The target is a domain from a Streptomycetaceae protein annotated as containing a D-isomer specific 2-hydroxyacid dehydrogenase catalytic domain. The site spans helical surfaces and adjoining loops, mixing small and nonpolar residues with charged ones. The binder is an antibody Fv with heavy (HC) and light (LC) chains, each numbered sequentially. All structures and outcomes here are predictions of the interface, and none has been tested experimentally.

Target sequence: MEILAYGVQADERPLLAAAFEGRHALRALDVFLNHDTAPLAVGHPVVSSSVNDVLDAETLGVLATGGTKLIAQRSTGFNNIDLDAAAELGLTVARVSYYSPYAVA

Starting design: VH: QVQLQQSGAELVKPGASVKISCKASGYTYRFNIMNWVKQRPGKGLEWIGQILQSVGFVNYNGKFKGKATLTADKSSSTAYMQFSSLTSEDSAVYFCARTGFSLAYPFAYWGQGTTLTVSS VL: DIQMTQTTSSLSASLGDRVSISCRASQDVFGDLNWYQQKPDGTVKLLIHYASTLQSGVPSRFSGSGFGTDYSLTITNLEQEDIATYFCQQFDGGIYTFGAGTKLEIK

Predicted complex (target, then binder):
């Protein structure tokens, strides 16, 4: 399963690579997620984000239309995510760590 | 309750273009994701693509990219599908269908279908 | 793209019977599988979503089951109005794919 990760900084790349070591295909982008960059996620059922990404209703709508099912947030907080919009779109939002990039829904 | 009303049957010549409409009424949530489906006898149902009507973002089935163009008019709650360079292979019934609250719930509401006949 | 196979194209049964219609995916769809009914007049409605959840207004004689690649739609106590073609559908990687359909006839 291919994971698209947004907002990945150079120092973060080794941690993400180690977390996915041989288990999942990872594509990492250094651009942040917003409604302009959300179209890059077409065909990726899992999108990974962090606190600097903008997951407002419009962005989430584009992700859902492009086939996203799971948002794997790489932080403890969800302040950047419109959770009501995610629920309306049927998107699962989960907290992940670098040792477990998926959460049980 | 969501109702989807499609435009009427079309009879066109090969090489022409056609635009089919799907008007939604009675819906109560903010995301308007409209799907289009082709049905030919013996070939079953084929998904053409979906449009997020609020911003006009389209996710196409690659088979129909370049053949079909999906658009929407937010003010009238109407989605459109335009075909160009029609051939006899395009003769089919075309449905619009809308997702509900979940993409795993994808086509809770269906239009009545629009018959397109392409003949010389 | 995931391929959806309904190996039985046509099925005959008697009123009151129990029937099952199979759908196989070419890879795991993790329960993201829907069932639709198309009546002879062409109208289509959703029966089952997410493999086993019954859509509002659908009779309880319809049920869905399965996991992984193998799914089924079961209809008990068949009634005349159950004459229809039944399609499975999945959504993965931004692509919707339908099975070829199973036509149910009452003999």
């Amino acid at each position: 399963m291919e994971i698209l990760a947004y907002g990945v900084q150079a120092d973060e790349r080794p941690l993400l690579a180690a977390a996915f070591e041989g288990r999942h295909a990872l594509r990492a982008l250094d651009v942040f997620l917003n409604h302009d960059t959300a179209p890059l996620a077409v065909g990726h059922p899992v999108v990974s984000s962090s606190v600097n990404d903008v997951l407002d209703a419009e962005t989430l709508g584009v992700l859902a239309t492009g086939g996203t099912k799971l948002i794997a947030q790489r932080s403890t907080g969800f302040n950047n995510i419109d959770l009501d919009a995610a629920a309306e779109l049927g998107l699962t939002v989960a907290r992940v760590s670098y040792y477990s990039p998926y959460a049980v829904a | 309750q969501v109702q989807l009303q499609q435009s009427g049957a079309e009879l066109v010549k090969p090489g022409a273009s056609v635009k089919i409409s799907c008007k939604a009424s009675g819906y109560t949530y903010r995301f308007n994701i409209m799907n289009w489906v082709k049905q030919r006898p013996g070939k079953g149902l084929e998904w053409i693509g979906q449009i997020l009507q609020s911003v006009g973002f389209v996710n196409y089935n690659g088979k129909f990219k370049g053949k079909a163009t999906l658009t929407a008019d937010k003010s009238s709650s109407t989605a459109y599908m335009q075909f160009s360079s029609l051939t006899s292979e395009d003769s089919a019934v075309y449905f619009c269908a809308r997702t509900g609250f979940s993409l795993a719930y994808p086509f809770a509401y269906w239009g009545q279908g629009t018959t397109l006949t392409v003949s010389s | 793209d995931i391929q959806m196979t309904q190996t039985t194209s046509s099925l005959s049964a008697s009123l009151g019977d129990r029937v099952s219609i199979s759908c196989r995916a070419s890879q795991d769809v993790f329960g993201d599988l829907n069932w639709y009914q198309q009546k002879p007049d062409g109208t289509v409605k959703l029966l089952i979503h997410y493999a086993s959840t019954l859509q509002s207004g659908v009779p309880s004689r319809f049920s869905g089951s399965g996991f992984g690649t193998d799914y089924s739609l079961t209809i008990t106590n068949l009634e005349q109005e159950d004459i229809a073609t039944y399609f499975c559908q999945q959504f993965d990687g931004g692509i919707y794919t339908f099975g070829a359909g199973t036509k149910l006839e009452i003999k």

Each step is compared with the working design, the best one so far.

In step 1, HC Leu52Phe/LC Gly94Asn is computed to be unfavorable. In CDR-H2, Phe52 covers target Gly61, Val62 and Thr65, just as leucine does. In CDR-L3, Asn94 rests against target Gly43, which glycine only grazes, and HC Ala104 reaches target Gly90. These contacts do not explain the decline, and the starting design is kept.

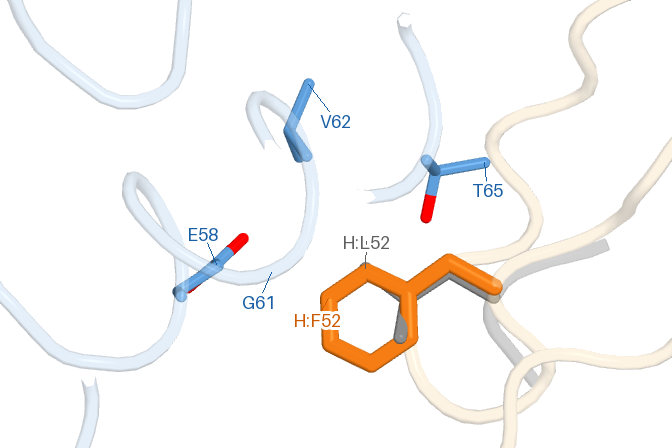
HC Leu52Phe beside target Glu58, Gly61, Val62 and Thr65, with the old side chain gray, the new one orange and target residues blue. Here and below, any dashes link polar atoms that lie close in one sampled model; the text counts only contacts that most of the models share.

Step 2 introduces HC Ile33Trp/Gly100Phe, and predicted binding is much weaker. Beforehand, Ile33 in CDR-H1 only skims target Thr65 and Leu89, and Gly100 in CDR-H3 has no stable contact. The variant cannot be placed reliably on the target, perhaps because there is too little room for one or both rings.

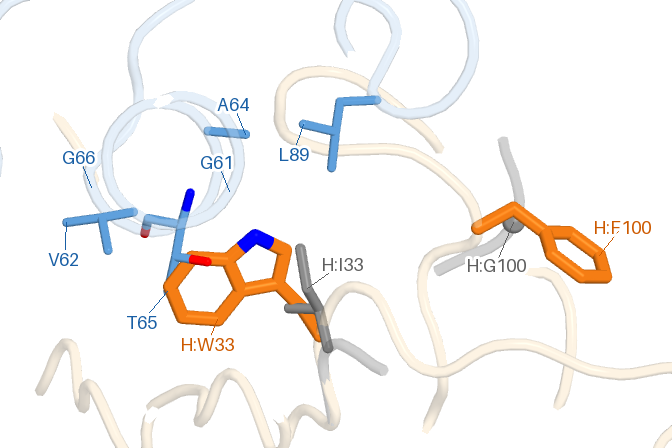
HC Ile33Trp/Gly100Phe overlaid on the earlier pose, near target Ala64, Thr65 and Leu89.

With LC Asp32Tyr/Gly93Ala in step 3, computed binding goes up. In CDR-L1, the salt bridge from Asp32 to target Lys69 gives way to tyrosine packing, a reasonable match for lysine's long aliphatic stem. Ala93 in CDR-L3 turns a marginal contact with target Gly43 into a steady one. HC Ile33 also settles against target Thr65, while HC Phe101 meets target Leu89 and HC Tyr105 hydrogen-bonds to its backbone. The gain may come from this broader fit, and both changes enter the working design.

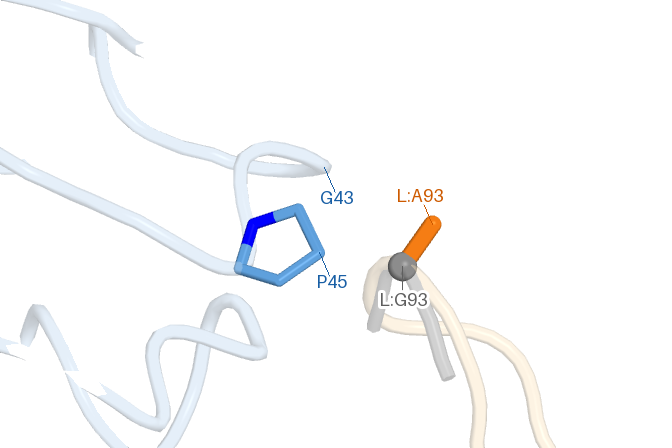
LC Gly93Ala beside target Gly43 and Pro45.

Step 4, HC Leu52Met/Phe57Leu, is computed to be strongly unfavorable. In the working design, Phe57 spans target Pro39, Val42, Val62 and Thr65, sharing the last two with Leu52. The variant has no dependable binding mode. A more flexible chain at 52 and a smaller one at 57 may cover this largely nonpolar patch poorly.

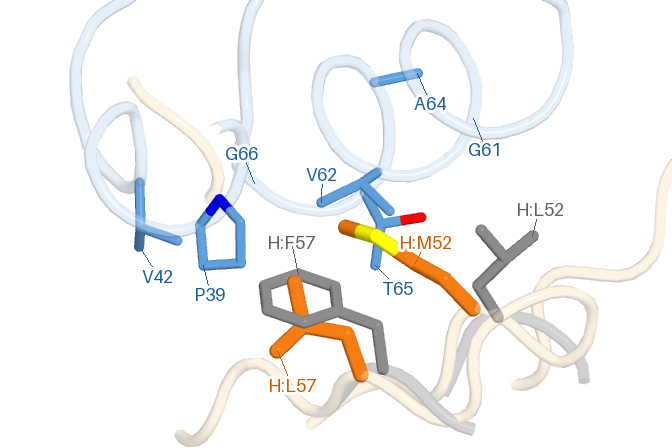
HC Leu52Met/Phe57Leu overlaid on the earlier pose, near target Pro39, Val42, Val62 and Thr65.

For HC Leu52Ala/LC Tyr32Thr in step 5, computed binding goes down sharply. Both changes shorten a contacting side chain, the first at target Gly61, Val62 and Thr65 and the second at target Lys69. The variant's placement is uncertain, so lost packing is only a plausible explanation.

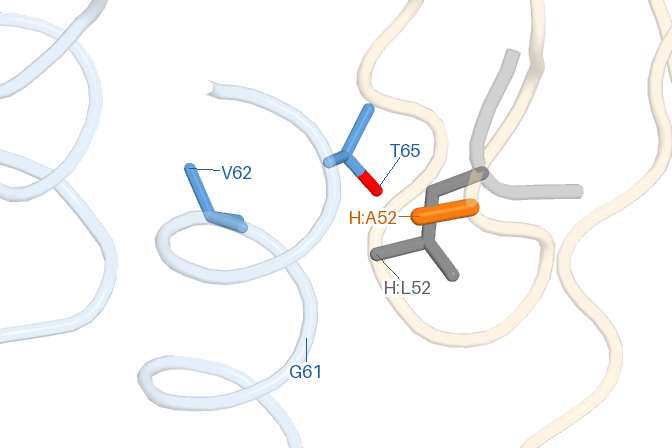
HC Leu52Ala with target Gly61, Val62 and Thr65.

Step 6 makes HC Phe31Met/Tyr105Trp, and predicted binding is weaker. Phe31 in CDR-H1 bridges helical target residues Ala57, Gly61, Ala85, Glu88 and Leu89. Methionine retains only Glu88 and Leu89, adding a backbone hydrogen bond to Glu88. In CDR-H3, Trp105 preserves the bond to the target Leu89 backbone and also lies against Lys69. The narrower reach at 31 is the likelier cost.

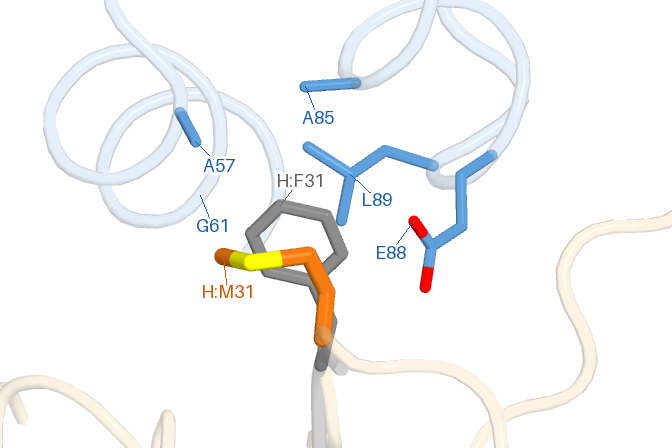
HC Phe31Met among target Ala57, Gly61, Ala85, Glu88 and Leu89.

In step 7, LC Phe91Glu/Ile95Arg is computed to be favorable. Phe91 in CDR-L3 touches target Gly67 and makes a backbone hydrogen bond to Lys69. Glutamate trades these for a salt bridge, giving the lysine a charge partner alongside LC Tyr32. HC Tyr105 now also lies against target Lys69 and hydrogen-bonds to the Gly90 backbone, and LC Ala93 reaches target Pro45. Neither residue at 95 contacts the target consistently, so Glu91 is the more apparent contributor, although it is not tested alone. Both changes are carried forward.

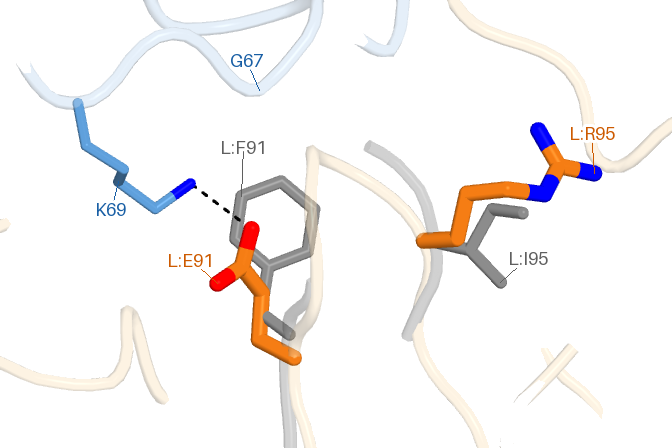
LC Phe91Glu/Ile95Arg with target Gly67 and Lys69.

With HC Ile33Pro/Leu52Tyr in step 8, predicted binding is far weaker. Both original residues lean on target Thr65, with Leu52 also covering Gly61 and Val62, and the variant yields no trustworthy complex. Proline may distort the backbone, or tyrosine may be too large for the position.

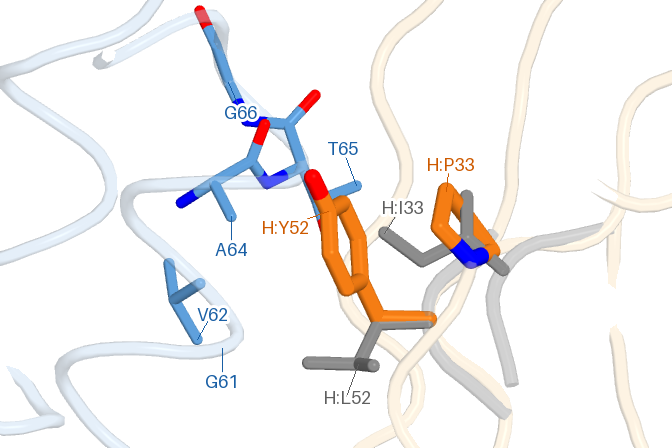
HC Ile33Pro/Leu52Tyr overlaid on the earlier pose, near target Gly61, Val62 and Thr65.

Step 9, HC Leu52His/Asn59Gly, is computed to be very unfavorable. Asn59 in CDR-H2 sits against target Thr65 and hydrogen-bonds to its backbone. Glycine removes that side chain, while histidine brings a polar ring to leucine's spot by target Val62. Either could explain why the variant has no well-defined position on the target.

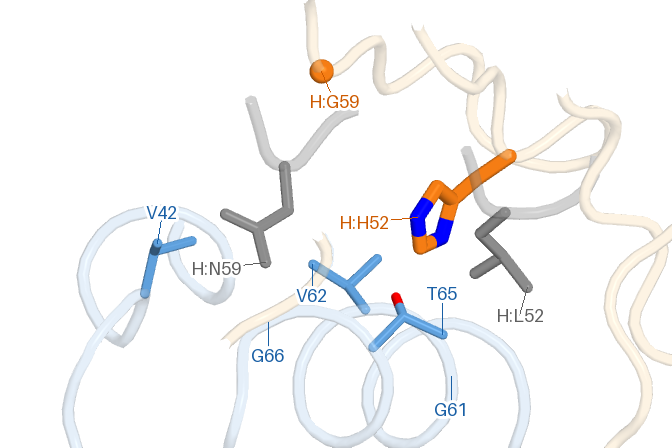
HC Leu52His/Asn59Gly near target Val42, Val62, Thr65 and Gly66.

In step 10, HC Leu52Gly/Phe57Leu, computed binding goes down steeply. One of the side chains covering target Val62 and Thr65 is removed and the other shrinks. As in step 4, the binding mode is unresolved, consistent with a need for nonpolar coverage here.

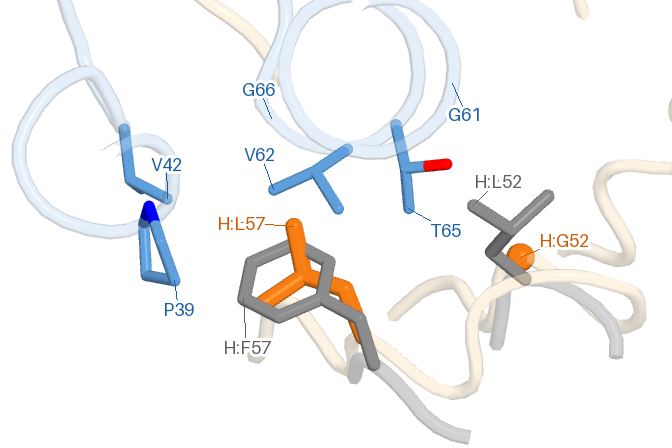
HC Leu52Gly/Phe57Leu near target Pro39, Val42, Val62 and Thr65.

HC Phe31Tyr/Val55Leu, in step 11, is computed to be unfavorable. Tyr31 keeps all of phenylalanine's partners and adds a hydrogen bond to the target Ala57 backbone. In CDR-H2, Leu55 touches target Glu58 as valine does. The contacts offer no clear cause, but an added hydrogen bond evidently does not guarantee a predicted gain.

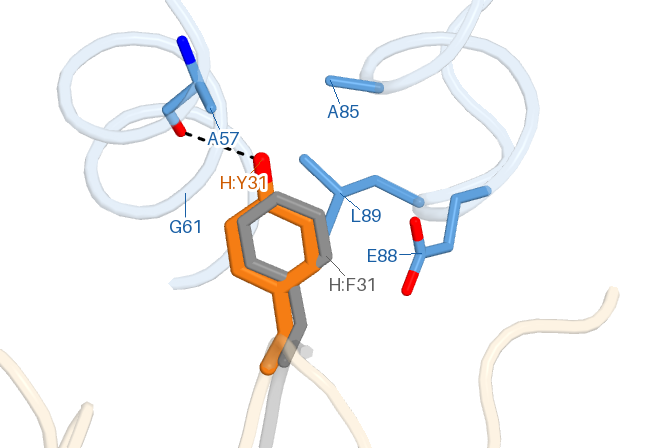
HC Phe31Tyr among target Ala57, Gly61, Ala85, Glu88 and Leu89.

Step 12 brings HC Asn59Phe/Phe101Ala, and predicted binding is much weaker. Phe59 meets target Val42 and Gly66 but gives up asparagine's packing and hydrogen bond at Thr65. In CDR-H3, Ala101 loses target Leu89 and only brushes Glu88. HC Gln50 gains a bond to the target Thr65 backbone, and HC Leu103 reaches Ala64. However, HC Arg30, Ile33 and Tyr105 lose target Asp82, Thr65 and Lys69, respectively, suggesting that the disturbance spreads across the interface.

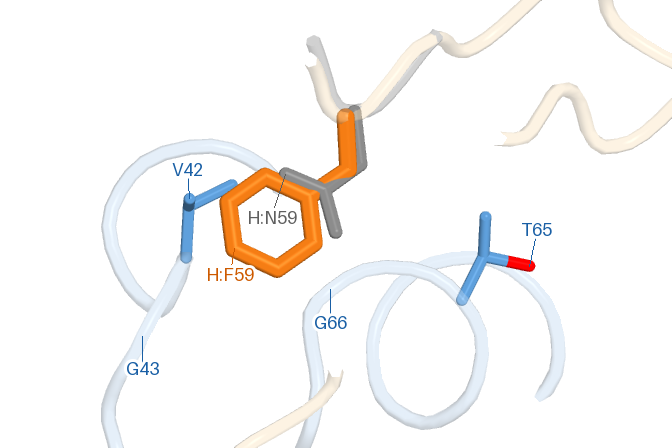
HC Asn59Phe beside target Val42, Gly43, Thr65 and Gly66.

With HC Phe31Thr/LC Tyr32Gln in step 13, computed binding goes down substantially. Of phenylalanine's partners, Thr31 keeps only target Leu89, and Gln32 does not hold Lys69. HC Arg30 also leaves target Ala85, and HC Tyr105 loses its bonds to the target Leu89 and Gly90 backbone. Removing both rings appears to loosen the fit well beyond their own positions.

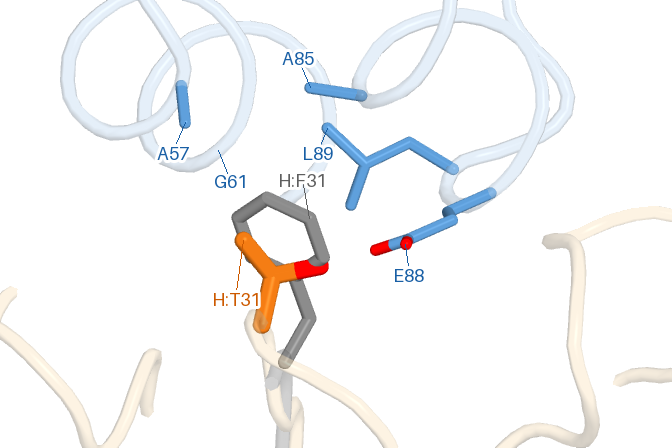
HC Phe31Thr among target Ala57, Gly61, Ala85, Glu88 and Leu89.

Step 14, HC Tyr105Arg/LC Tyr32Asp, is computed to be roughly neutral. Arg105 stays against target Lys69 but hydrogen-bonds to the backbone of Ala64 and Thr68 instead of Leu89 and Gly90. Asp32 replaces packing on Lys69 with its original salt bridge. HC Leu103 gains a backbone bond to target Lys69, while HC Arg30 loses its salt bridge to Asp82. These exchanges seem to balance, and the working design is unchanged.

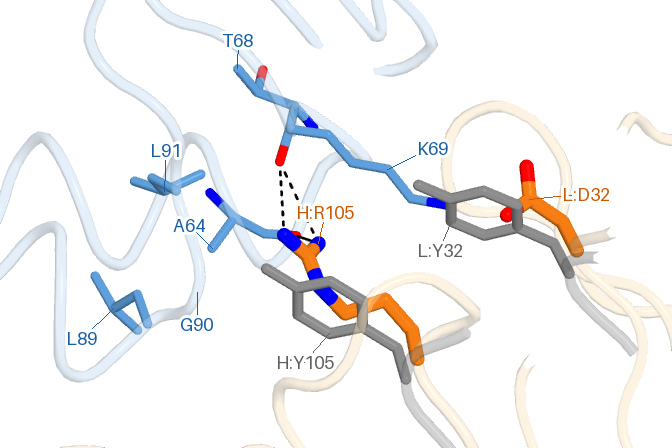
HC Tyr105Arg/LC Tyr32Asp near target Ala64, Thr68, Lys69, Leu89 and Gly90.

For HC Phe31Leu/Phe57Leu in step 15, predicted binding is far weaker, and the complex cannot be modelled with confidence. The original rings reach from target Ala57 to Leu89 and from Pro39 to Thr65, respectively. Leucine keeps their nonpolar character but probably lacks the breadth needed at one or both sites.

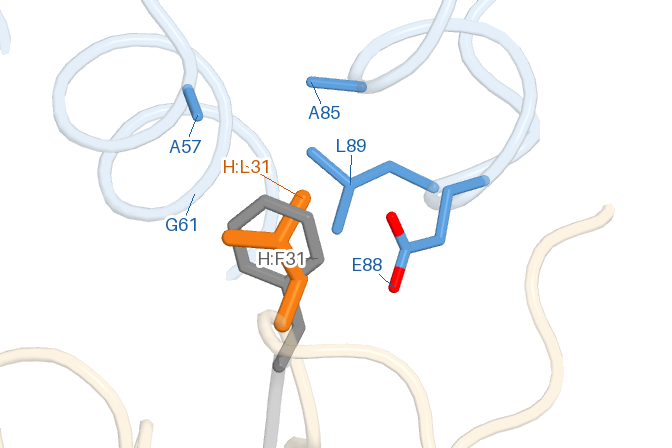
HC Phe31Leu among target Ala57, Gly61, Ala85, Glu88 and Leu89.

The best design overall comes from step 7 and carries LC Asp32Tyr/Phe91Glu/Gly93Ala/Ile95Arg with the original HC. Its interface is confidently modelled, and its predicted binding is stronger than at the start.

Final design: VH: QVQLQQSGAELVKPGASVKISCKASGYTYRFNIMNWVKQRPGKGLEWIGQILQSVGFVNYNGKFKGKATLTADKSSSTAYMQFSSLTSEDSAVYFCARTGFSLAYPFAYWGQGTTLTVSS VL: DIQMTQTTSSLSASLGDRVSISCRASQDVFGYLNWYQQKPDGTVKLLIHYASTLQSGVPSRFSGSGFGTDYSLTITNLEQEDIATYFCQQEDAGRYTFGAGTKLEIK

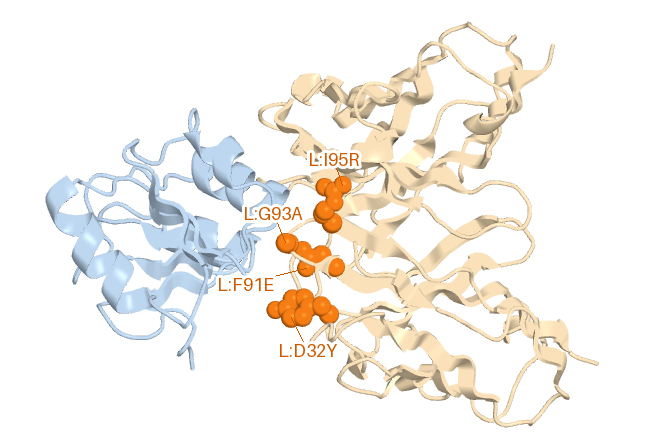
The final complex, with the target pale blue, the binder pale orange and side chains that differ from the start as orange spheres.

Against this target, the predictions favor broad nonpolar coverage from the heavy chain: HC Phe31 across target Ala57, Gly61, Ala85, Glu88 and Leu89, and HC Leu52 and Phe57 over Val62 and Thr65. HC Asn59 hydrogen-bonds to the target Thr65 backbone, HC Phe101 covers Leu89, and HC Arg30 pairs with Asp82 and Glu88. Around target Lys69, they favor an acid at LC 91, with tyrosines at LC 32 and HC 105, although aspartate and arginine together do about as well in those two places. A small alanine at LC 93 suits target Gly43 and Pro45.

The predictions disfavor every variant that replaces HC Phe31, Ile33, Leu52, Phe57 or Asn59, as well as those with threonine or glutamine at LC 32. Because all changes come in pairs, these preferences are inferences, best supported where losses recur with different partners, as at HC 31, 52 and 57.